Scientist: An arginine on a loop stands out beside the largely nonpolar site on this target, a DUF3617 family protein from an Acidobacteriota bacterium.

The target sequence is: MARSISFVSCFAIYAAFLFASSEQQPLKVKPGLWQIEQTVAYSGLPPEMQATVDRLTPQQRAAMGIGGTHRYNRCVTEKQLNTSWVEGDQNCKWTVLNSSASDLEVKGTSCRAGRNEGLTSDVLVKIHASDSENLQGTLHGTATGNGVNATLDGTYKGKWISDTCQNDTK

The starting minibinder, our first template, is: KNKKKKKKMKKVAKIIYKILKIPQALFGGPDSEKIKKMMDKLEILYDYLKKGESVDKVEKILEHKGDEVGHFLKAILEQLAD

Predicted complex (target, then binder):
């Protein structure tokens, strides 16, 4: 796997080509199609929101990403190896806290999604590659604003499927 | 009856929208796109109901052929607004 040399132009230019900086080294895993199994749980939801969630079936919660276990496929390119595991549609300020061939730890702050700017969140994601085809990780997130002060905790496992991406699954 | 269902549907749509906003940074695949589509549709739906459109018209918009996200949302909203 190629080193992320381009990321070191700021501070470690003289050492970038010889050193894997913690924030720049990609996970040593195969690109391609990956199966992700994610389990999530919310806590601290306001009573009205919790009551609404409680009226959904487990399948509905999983499809909305708000509870239970959900399995899906994800296409990962070589360019995305460090960022594609954590980056979503939320407009976060991302900081790499730890990066090596086997471990990636990133923090997202001031994350926002959709039209309403009153709710923001912070997330902490930890990923460990046990080998080039297997990942496991955790997510811890907090959301505040608009009367919400909630926590999201998740775990996931990733398994490499193939070197070609053919994904369009629910 | 129709007024009551419209009021409940507006309320439920807002609650579901807030729930979906809680970020799941690990959703970088097709499911995070579906969640984004749900949020977009909920925004449109809420605006239509606020402007006085009927529940029937809103539900027809969600029932477009091939719109899996729309059908899912319709089922959720009907379930929760009952």
């Amino acid at each position: 796997m190629a080193r992320s040399i381009s990321f070191v132009s700021c501070f470690a230019i003289y050492a970038a080509f010889l050193f894997a900086s913690s924030e720049q080294q990609p996970l040593k895993v195969k690109p391609g199609l990956w199966q992700i199994e994610q389990t999530v749980a919310y806590s601290g939801l306001p009573p009205e929101m919790q009551a609404t969630v409680d009226r959904l079936t487990p399948q509905q919660r999983a499809a909305m990403g708000i509870g239970g276990t959900h399995r899906y496929n994800r296409c990962v390119t070589e360019k995305q190896l460090n960022t594609s595991w954590v980056e979503g549609d939320q407009n976060c300020k991302w900081t790499v806290l730890n990066s090596s061939a086997s471990d990636l730890e990133v923090k997202g702050t001031s994350c926002r999604a959709g039209r309403n700017e009153g709710l923001t969140s912070d997330v902490l994601v930890k990923i460990h590659a046990s080998d080039s085809e297997n990942l496991q990780g955790t997510l811890h997130g907090t959301a505040t604003g608009n009367g919400v002060n909630a926590t999201l905790d998740g775990t996931y496992k990733g398994k490499w499927i193939s070197d070609t991406c053919q994904n369009d699954t629910k | 009856k129709n007024k009551k269902k419209k009021k409940k549907m507006k309320k439920v749509a807002k609650i579901i929208y807030k729930i979906l906003k809680i970020p799941q940074a690990l959703f970088g695949g097709p499911d995070s796109e579906k969640i984004k589509k749900m949020m977009d549709k909920l925004e449109i739906l809420y605006d239509y109901l606020k402007k006085g459109e009927s529940v029937d018209k809103v539900e027809k918009i969600l029932e477009h052929k091939g719109d899996e996200v729309g059908h899912f949302l319709k089922a959720i909203l009907e379930q929760l607004a009952d």

What is the evidence?

Colleague: The structures and all effects on binding are predicted by a model, and none is measured in a laboratory.

Scientist: Take K18I/M38W/F72M. Binder Lys18 grazes target Met49, Met38 rests on target Met64, and Phe72 covers target Gln60, Ala63 and Met64. What happens?

Colleague: The variant ranks lower, so the template stays. Ile18 meets target Met49 and Trp38 keeps target Met64, but Met72 holds only target Ala63. Lost aromatic coverage may contribute, though no edit is isolated.

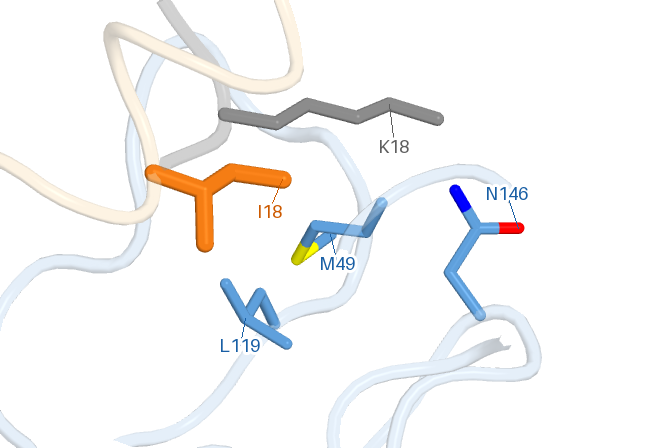
K18I near target Met49, Leu119 and Asn146, with the old side chain gray, the new one orange and target residues blue. The close-ups each come from a single predicted structure, whose polar contacts are dashed; some don't hold up in repeat predictions, and the text doesn't count them.

Scientist: And K11E/E33Q? Lys11, in binder helix 1, forms a salt bridge with target Glu48, while binder Glu33 has no lasting contact.

Colleague: Predicted binding is unchanged, and neither edit is kept. Glu11 loses the bridge and Gln33 only brushes target Asp89, suggesting that this charge pair is dispensable.

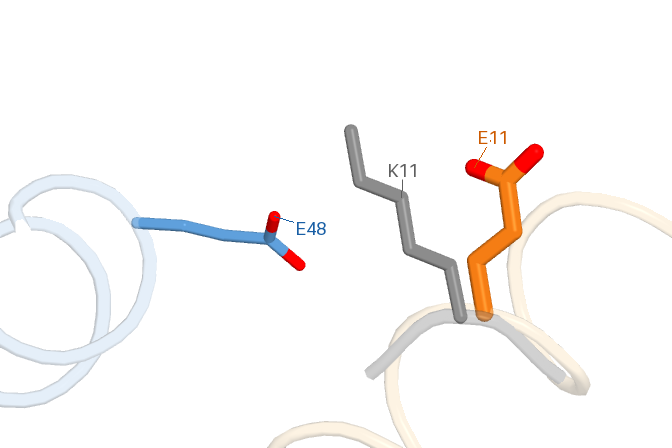
K11E beside target Glu48.

Scientist: What about P23A/K36S/F72T? Binder Pro23 lies against target Gln90 and Ser121, Lys36 against target Asp89, and Phe72 against the target's Met64 patch.

Colleague: It ranks level with the template, which stays. The binder shifts, bringing Ala23 onto target Tyr42 and the Ser36 backbone into a hydrogen bond with target Arg115, while Thr72 hardly reaches the target. Gains and losses may cancel.

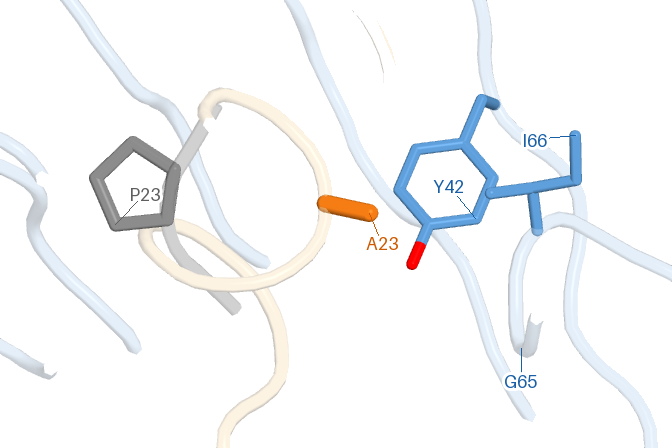
P23A near target Tyr42, Gly65 and Ile66, with the old binder overlaid on the new pose.

Scientist: How does Q24F/E68Y fare? Binder Gln24 hydrogen-bonds to target Tyr42 and touches Gly65 and Leu152; binder Glu68 skims target Lys170.

Colleague: It performs about equally in silico and is set aside. Phe24 spreads over target Tyr42, Ser121, Gly141 to Ala143 and Leu152, while Tyr68 makes no stable contact. Losses elsewhere along binder helix 1 may offset the ring's packing.

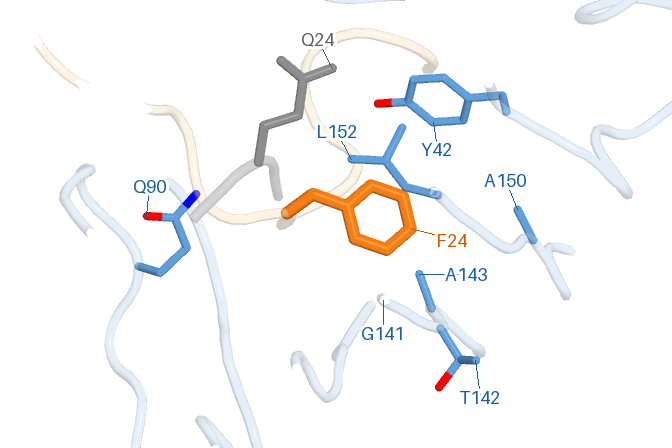
Q24F among target Tyr42, Gly141, Ala143 and Leu152.

Scientist: Consider D31G/K36H/I76L. Asp31, in a binder loop, hydrogen-bonds to target His70, Lys36 touches target Asp89, and Ile76 in helix 4 sits on target Leu56 and Gln60.

Colleague: Predicted binding holds steady, as does the template. Gly31 loses contact, and His36 and Leu76 touch only lightly. In the shifted pose, binder Asp40 gains a salt bridge to target Arg115, perhaps compensating.

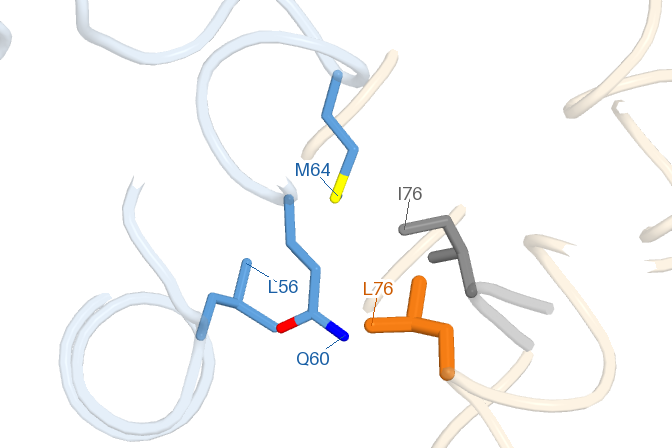
I76L beside target Leu56, Gln60 and Met64.

Scientist: And L26F/M38S/E43R? Binder Leu26 contacts target Val125 and Leu139, Met38 contacts target Met64, and Glu43 pairs with target Arg115.

Colleague: The ranking is about the same, so nothing carries forward. The pose shifts, and Phe26 lies across the target's strands, including Val123, Ala143 and Leu152. Ser38 disengages, while Arg43 bridges to target Glu117 but approaches the like charge of Arg115. Added packing plausibly balances these costs.

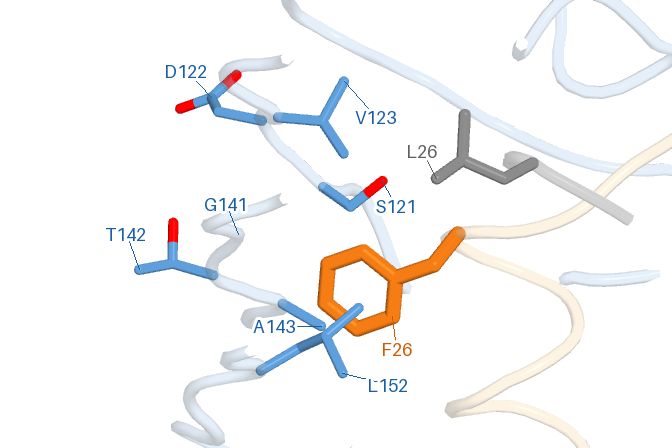
L26F near target Val123, Ala143 and Leu152, with the old binder overlaid on the new pose.

Scientist: What of K21E/P23A/E59L? Binder Lys21 hydrogen-bonds to the target backbone at Ala113 and Asn116, Pro23 touches target Gln90 and Ser121, and Glu59 has no regular partner.

Colleague: This is a better predicted binder and becomes the template. Glu21 nestles against target Asn116 and bonds to its backbone, Ala23 grazes target Tyr42 and Ile66, and Leu59 remains uninvolved. The binder shifts, its Ile22 gaining target Met49 and Val148. Glutamate may suit the arginine-bearing loop better than lysine, but no single edit can take the credit.

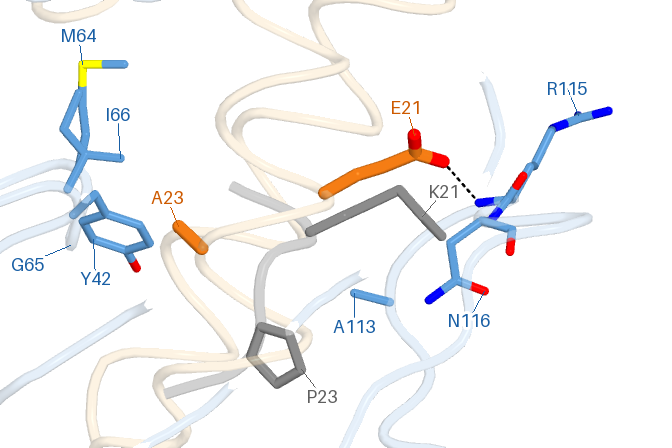
K21E/P23A with target Tyr42, Ile66, Ala113, Arg115 and Asn116.

Scientist: How about K11N/I19M? Binder Lys11 still pairs with target Glu48, and Ile19 sits among target Met49, Thr52, Val53 and Ile66.

Colleague: Predicted binding is improved, and both edits join the template. Asn11 hydrogen-bonds to target Glu48. Met19 gives up target Thr52 but adds Tyr42 and Leu45. Its longer, flexible side chain probably fits this nonpolar pocket better, although Asn11 may also contribute.

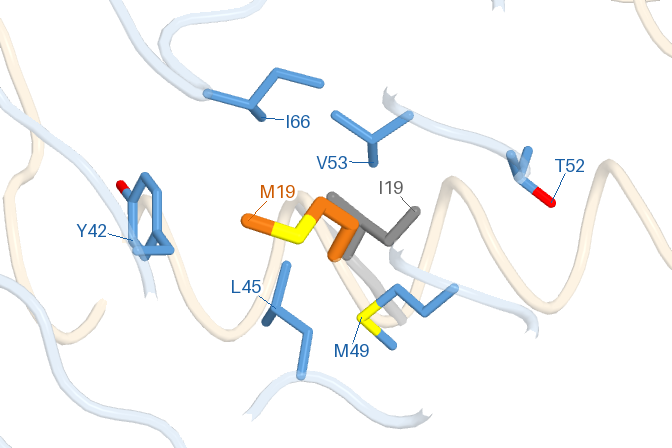
I19M among target Tyr42, Leu45, Met49, Val53 and Ile66.

Scientist: Then I15V/M19I/Y48L? Binder Ile15 leans on target Glu48, Met49 and Thr52, Met19 occupies that pocket, and binder Tyr48 lacks a steady contact.

Colleague: It underperforms in silico and is dropped. Val15 keeps the same partners and Leu48 gains none, but Ile19 no longer reaches target Tyr42 or Leu45. That supports a preference for methionine without isolating it.

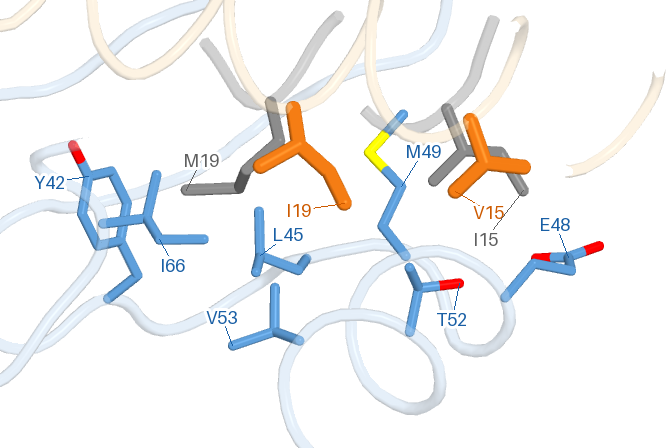
I15V/M19I with target Tyr42, Leu45, Glu48, Met49 and Thr52.

Scientist: What does I15K/K18T do? Binder Ile15 and Lys18 both lie on target Met49, with Ile15 also touching Glu48 and Thr52 in that target helix.

Colleague: Predicted binding is greatly reduced, so the template stands. Lys15 forms a salt bridge with target Glu48 but leaves Met49 and Thr52; Thr18 retains target Met49. Binder Asn11 also loses its hydrogen bond. A charge pair seems a poor substitute for nonpolar packing here.

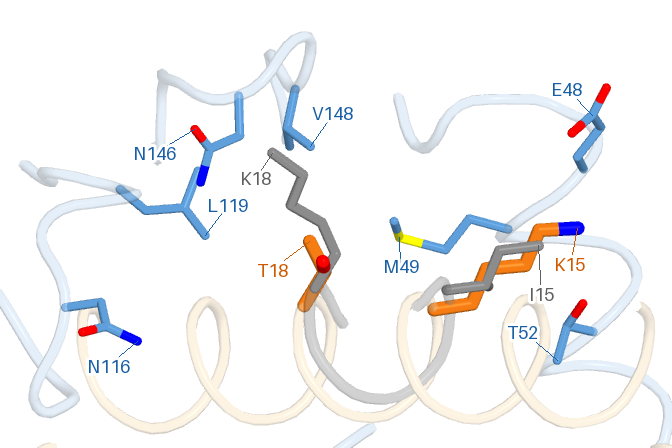
I15K/K18T near target Glu48, Met49 and Thr52.

Scientist: And I15F/I22L? Binder Ile15 has those same partners, and Ile22 touches target Tyr42, Met49 and Val148.

Colleague: That ranks far lower and is discarded. Phe15 misses target Thr52, and Leu22 trades target Met49 and Val148 for Leu119. Both remain hydrophobic, so shape probably matters, with isoleucine's branch near the backbone fitting better at one or both positions.

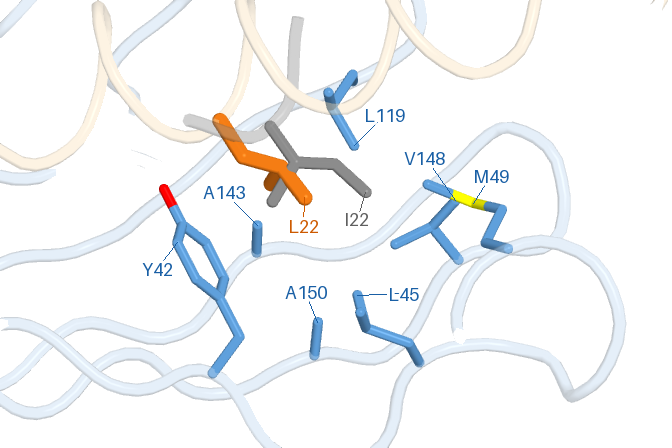
I22L among target Tyr42, Met49, Leu119 and Val148.

Scientist: Consider I35Q/D82M. Ile35, in binder helix 2, rests on target Met64, and the binder's terminal Asp82 brushes target Arg55.

Colleague: Predicted binding is essentially unchanged, and the template remains. Gln35 hydrogen-bonds to the target backbone at Met64 and Gly65, apparently making up for the lost packing. Met82 stays peripheral.

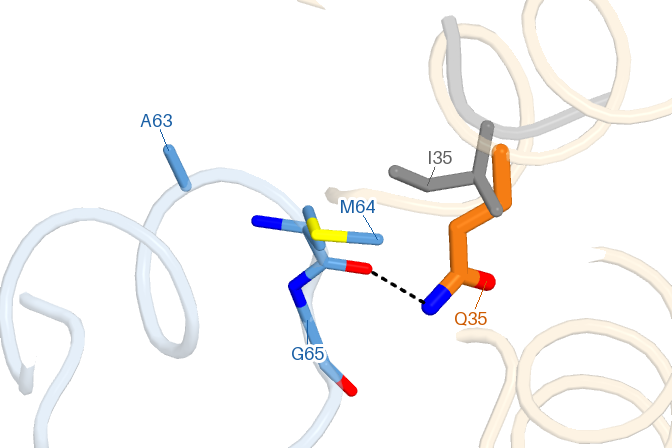
I35Q beside target Ala63, Met64 and Gly65.

Scientist: What about G29D/M39V? Gly29, in a binder loop, only skims target Glu87, as binder Met39 does target Gly114.

Colleague: The pair is predicted to weaken binding sharply and is not kept. Asp29 grazes target Asp89, Val39 meets target Arg115, and binder Pro30 loses target His70. Charge repulsion or the loss of glycine's backbone freedom could matter, but the contacts alone don't explain so large a drop.

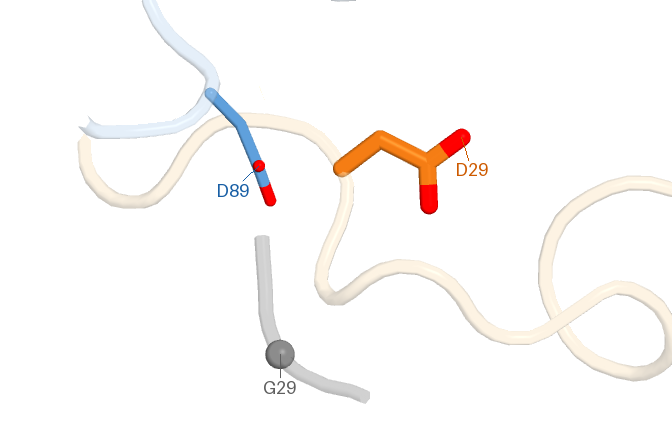
G29D near target Asp89, with the old binder overlaid on the new pose.

Scientist: And L26P/M38L/E43Q? Binder Leu26 now covers target Gly141, Thr142, Ala143 and Leu152, Met38 touches target Met64, and Glu43 bridges to target Arg115.

Colleague: It is a much poorer predicted binder, leaving the template in place. The binder adopts a different pose, with Pro26 on target Val125, Leu139 and Tyr156. Leu38 keeps its partner, while Gln43 touches target Arg115 without a salt bridge. Proline, lacking a backbone amide hydrogen, may distort helix 1, and the lost charge may add to the cost.

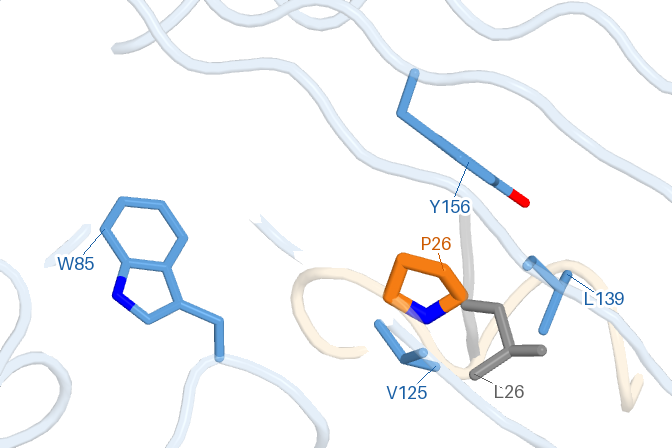
L26P near target Trp85, Val125, Leu139 and Tyr156, with the old binder overlaid on the new pose.

Scientist: How does I22L/L26A fare? Binder Ile22 contacts target Tyr42, Met49 and Val148, and Leu26 lies on the target strands around Ala143 and Leu152.

Colleague: It ranks lower and is not adopted. Leu22 again swaps target Met49 and Val148 for Leu119, and Ala26 scarcely reaches the strands. Either loss of packing could be responsible.

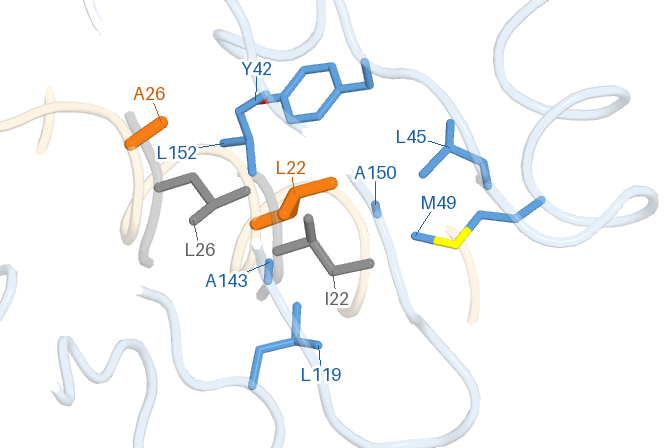
I22L/L26A with target Tyr42, Met49, Leu119, Ala143 and Leu152.

Scientist: Which design comes out best?

Colleague: The template carrying K11N/I19M/K21E/P23A/E59L, which ranks far higher than the start and has a confidently predicted interface.

Its sequence is: KNKKKKKKMKNVAKIIYKMLEIAQALFGGPDSEKIKKMMDKLEILYDYLKKGESVDKVLKILEHKGDEVGHFLKAILEQLAD

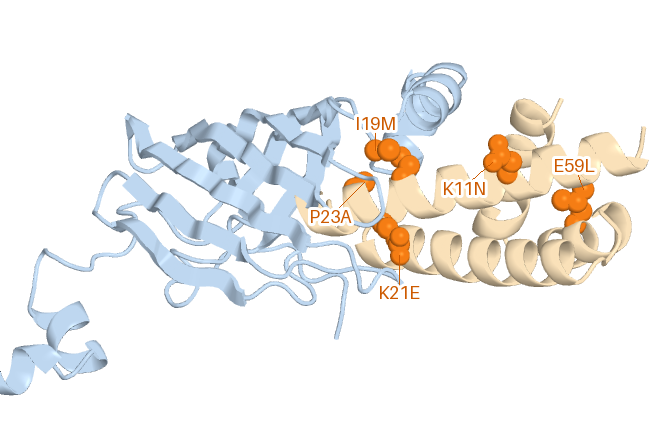
The final complex, with the target pale blue, the binder pale orange and side chains that differ from the start as orange spheres.

Scientist: So what does this target want from a binder?

Colleague: The predictions favor a closely fitted nonpolar face on binder helix 1: Ile15 on target Met49 and Thr52, Met19 reaching target Tyr42 and Leu45, Ile22 against target Met49 and Val148, and a large hydrophobic residue such as Leu26 on the strands. Polar binder residues flank it, with Asn11 at target Glu48, and Glu21 and Glu43 at the target's Arg115 loop. Binder Phe72, Ile76 and Leu80 cover the target surface from Thr52 to Met64.

Because the edits come in groups, individual preferences remain inferences. Still, the predictions disfavor variants with lysine or phenylalanine at binder position 15, leucine at 22, proline or alanine at 26, or aspartate at 29. They appear to reward side-chain fit along helix 1 more than an added salt bridge or sheer bulk.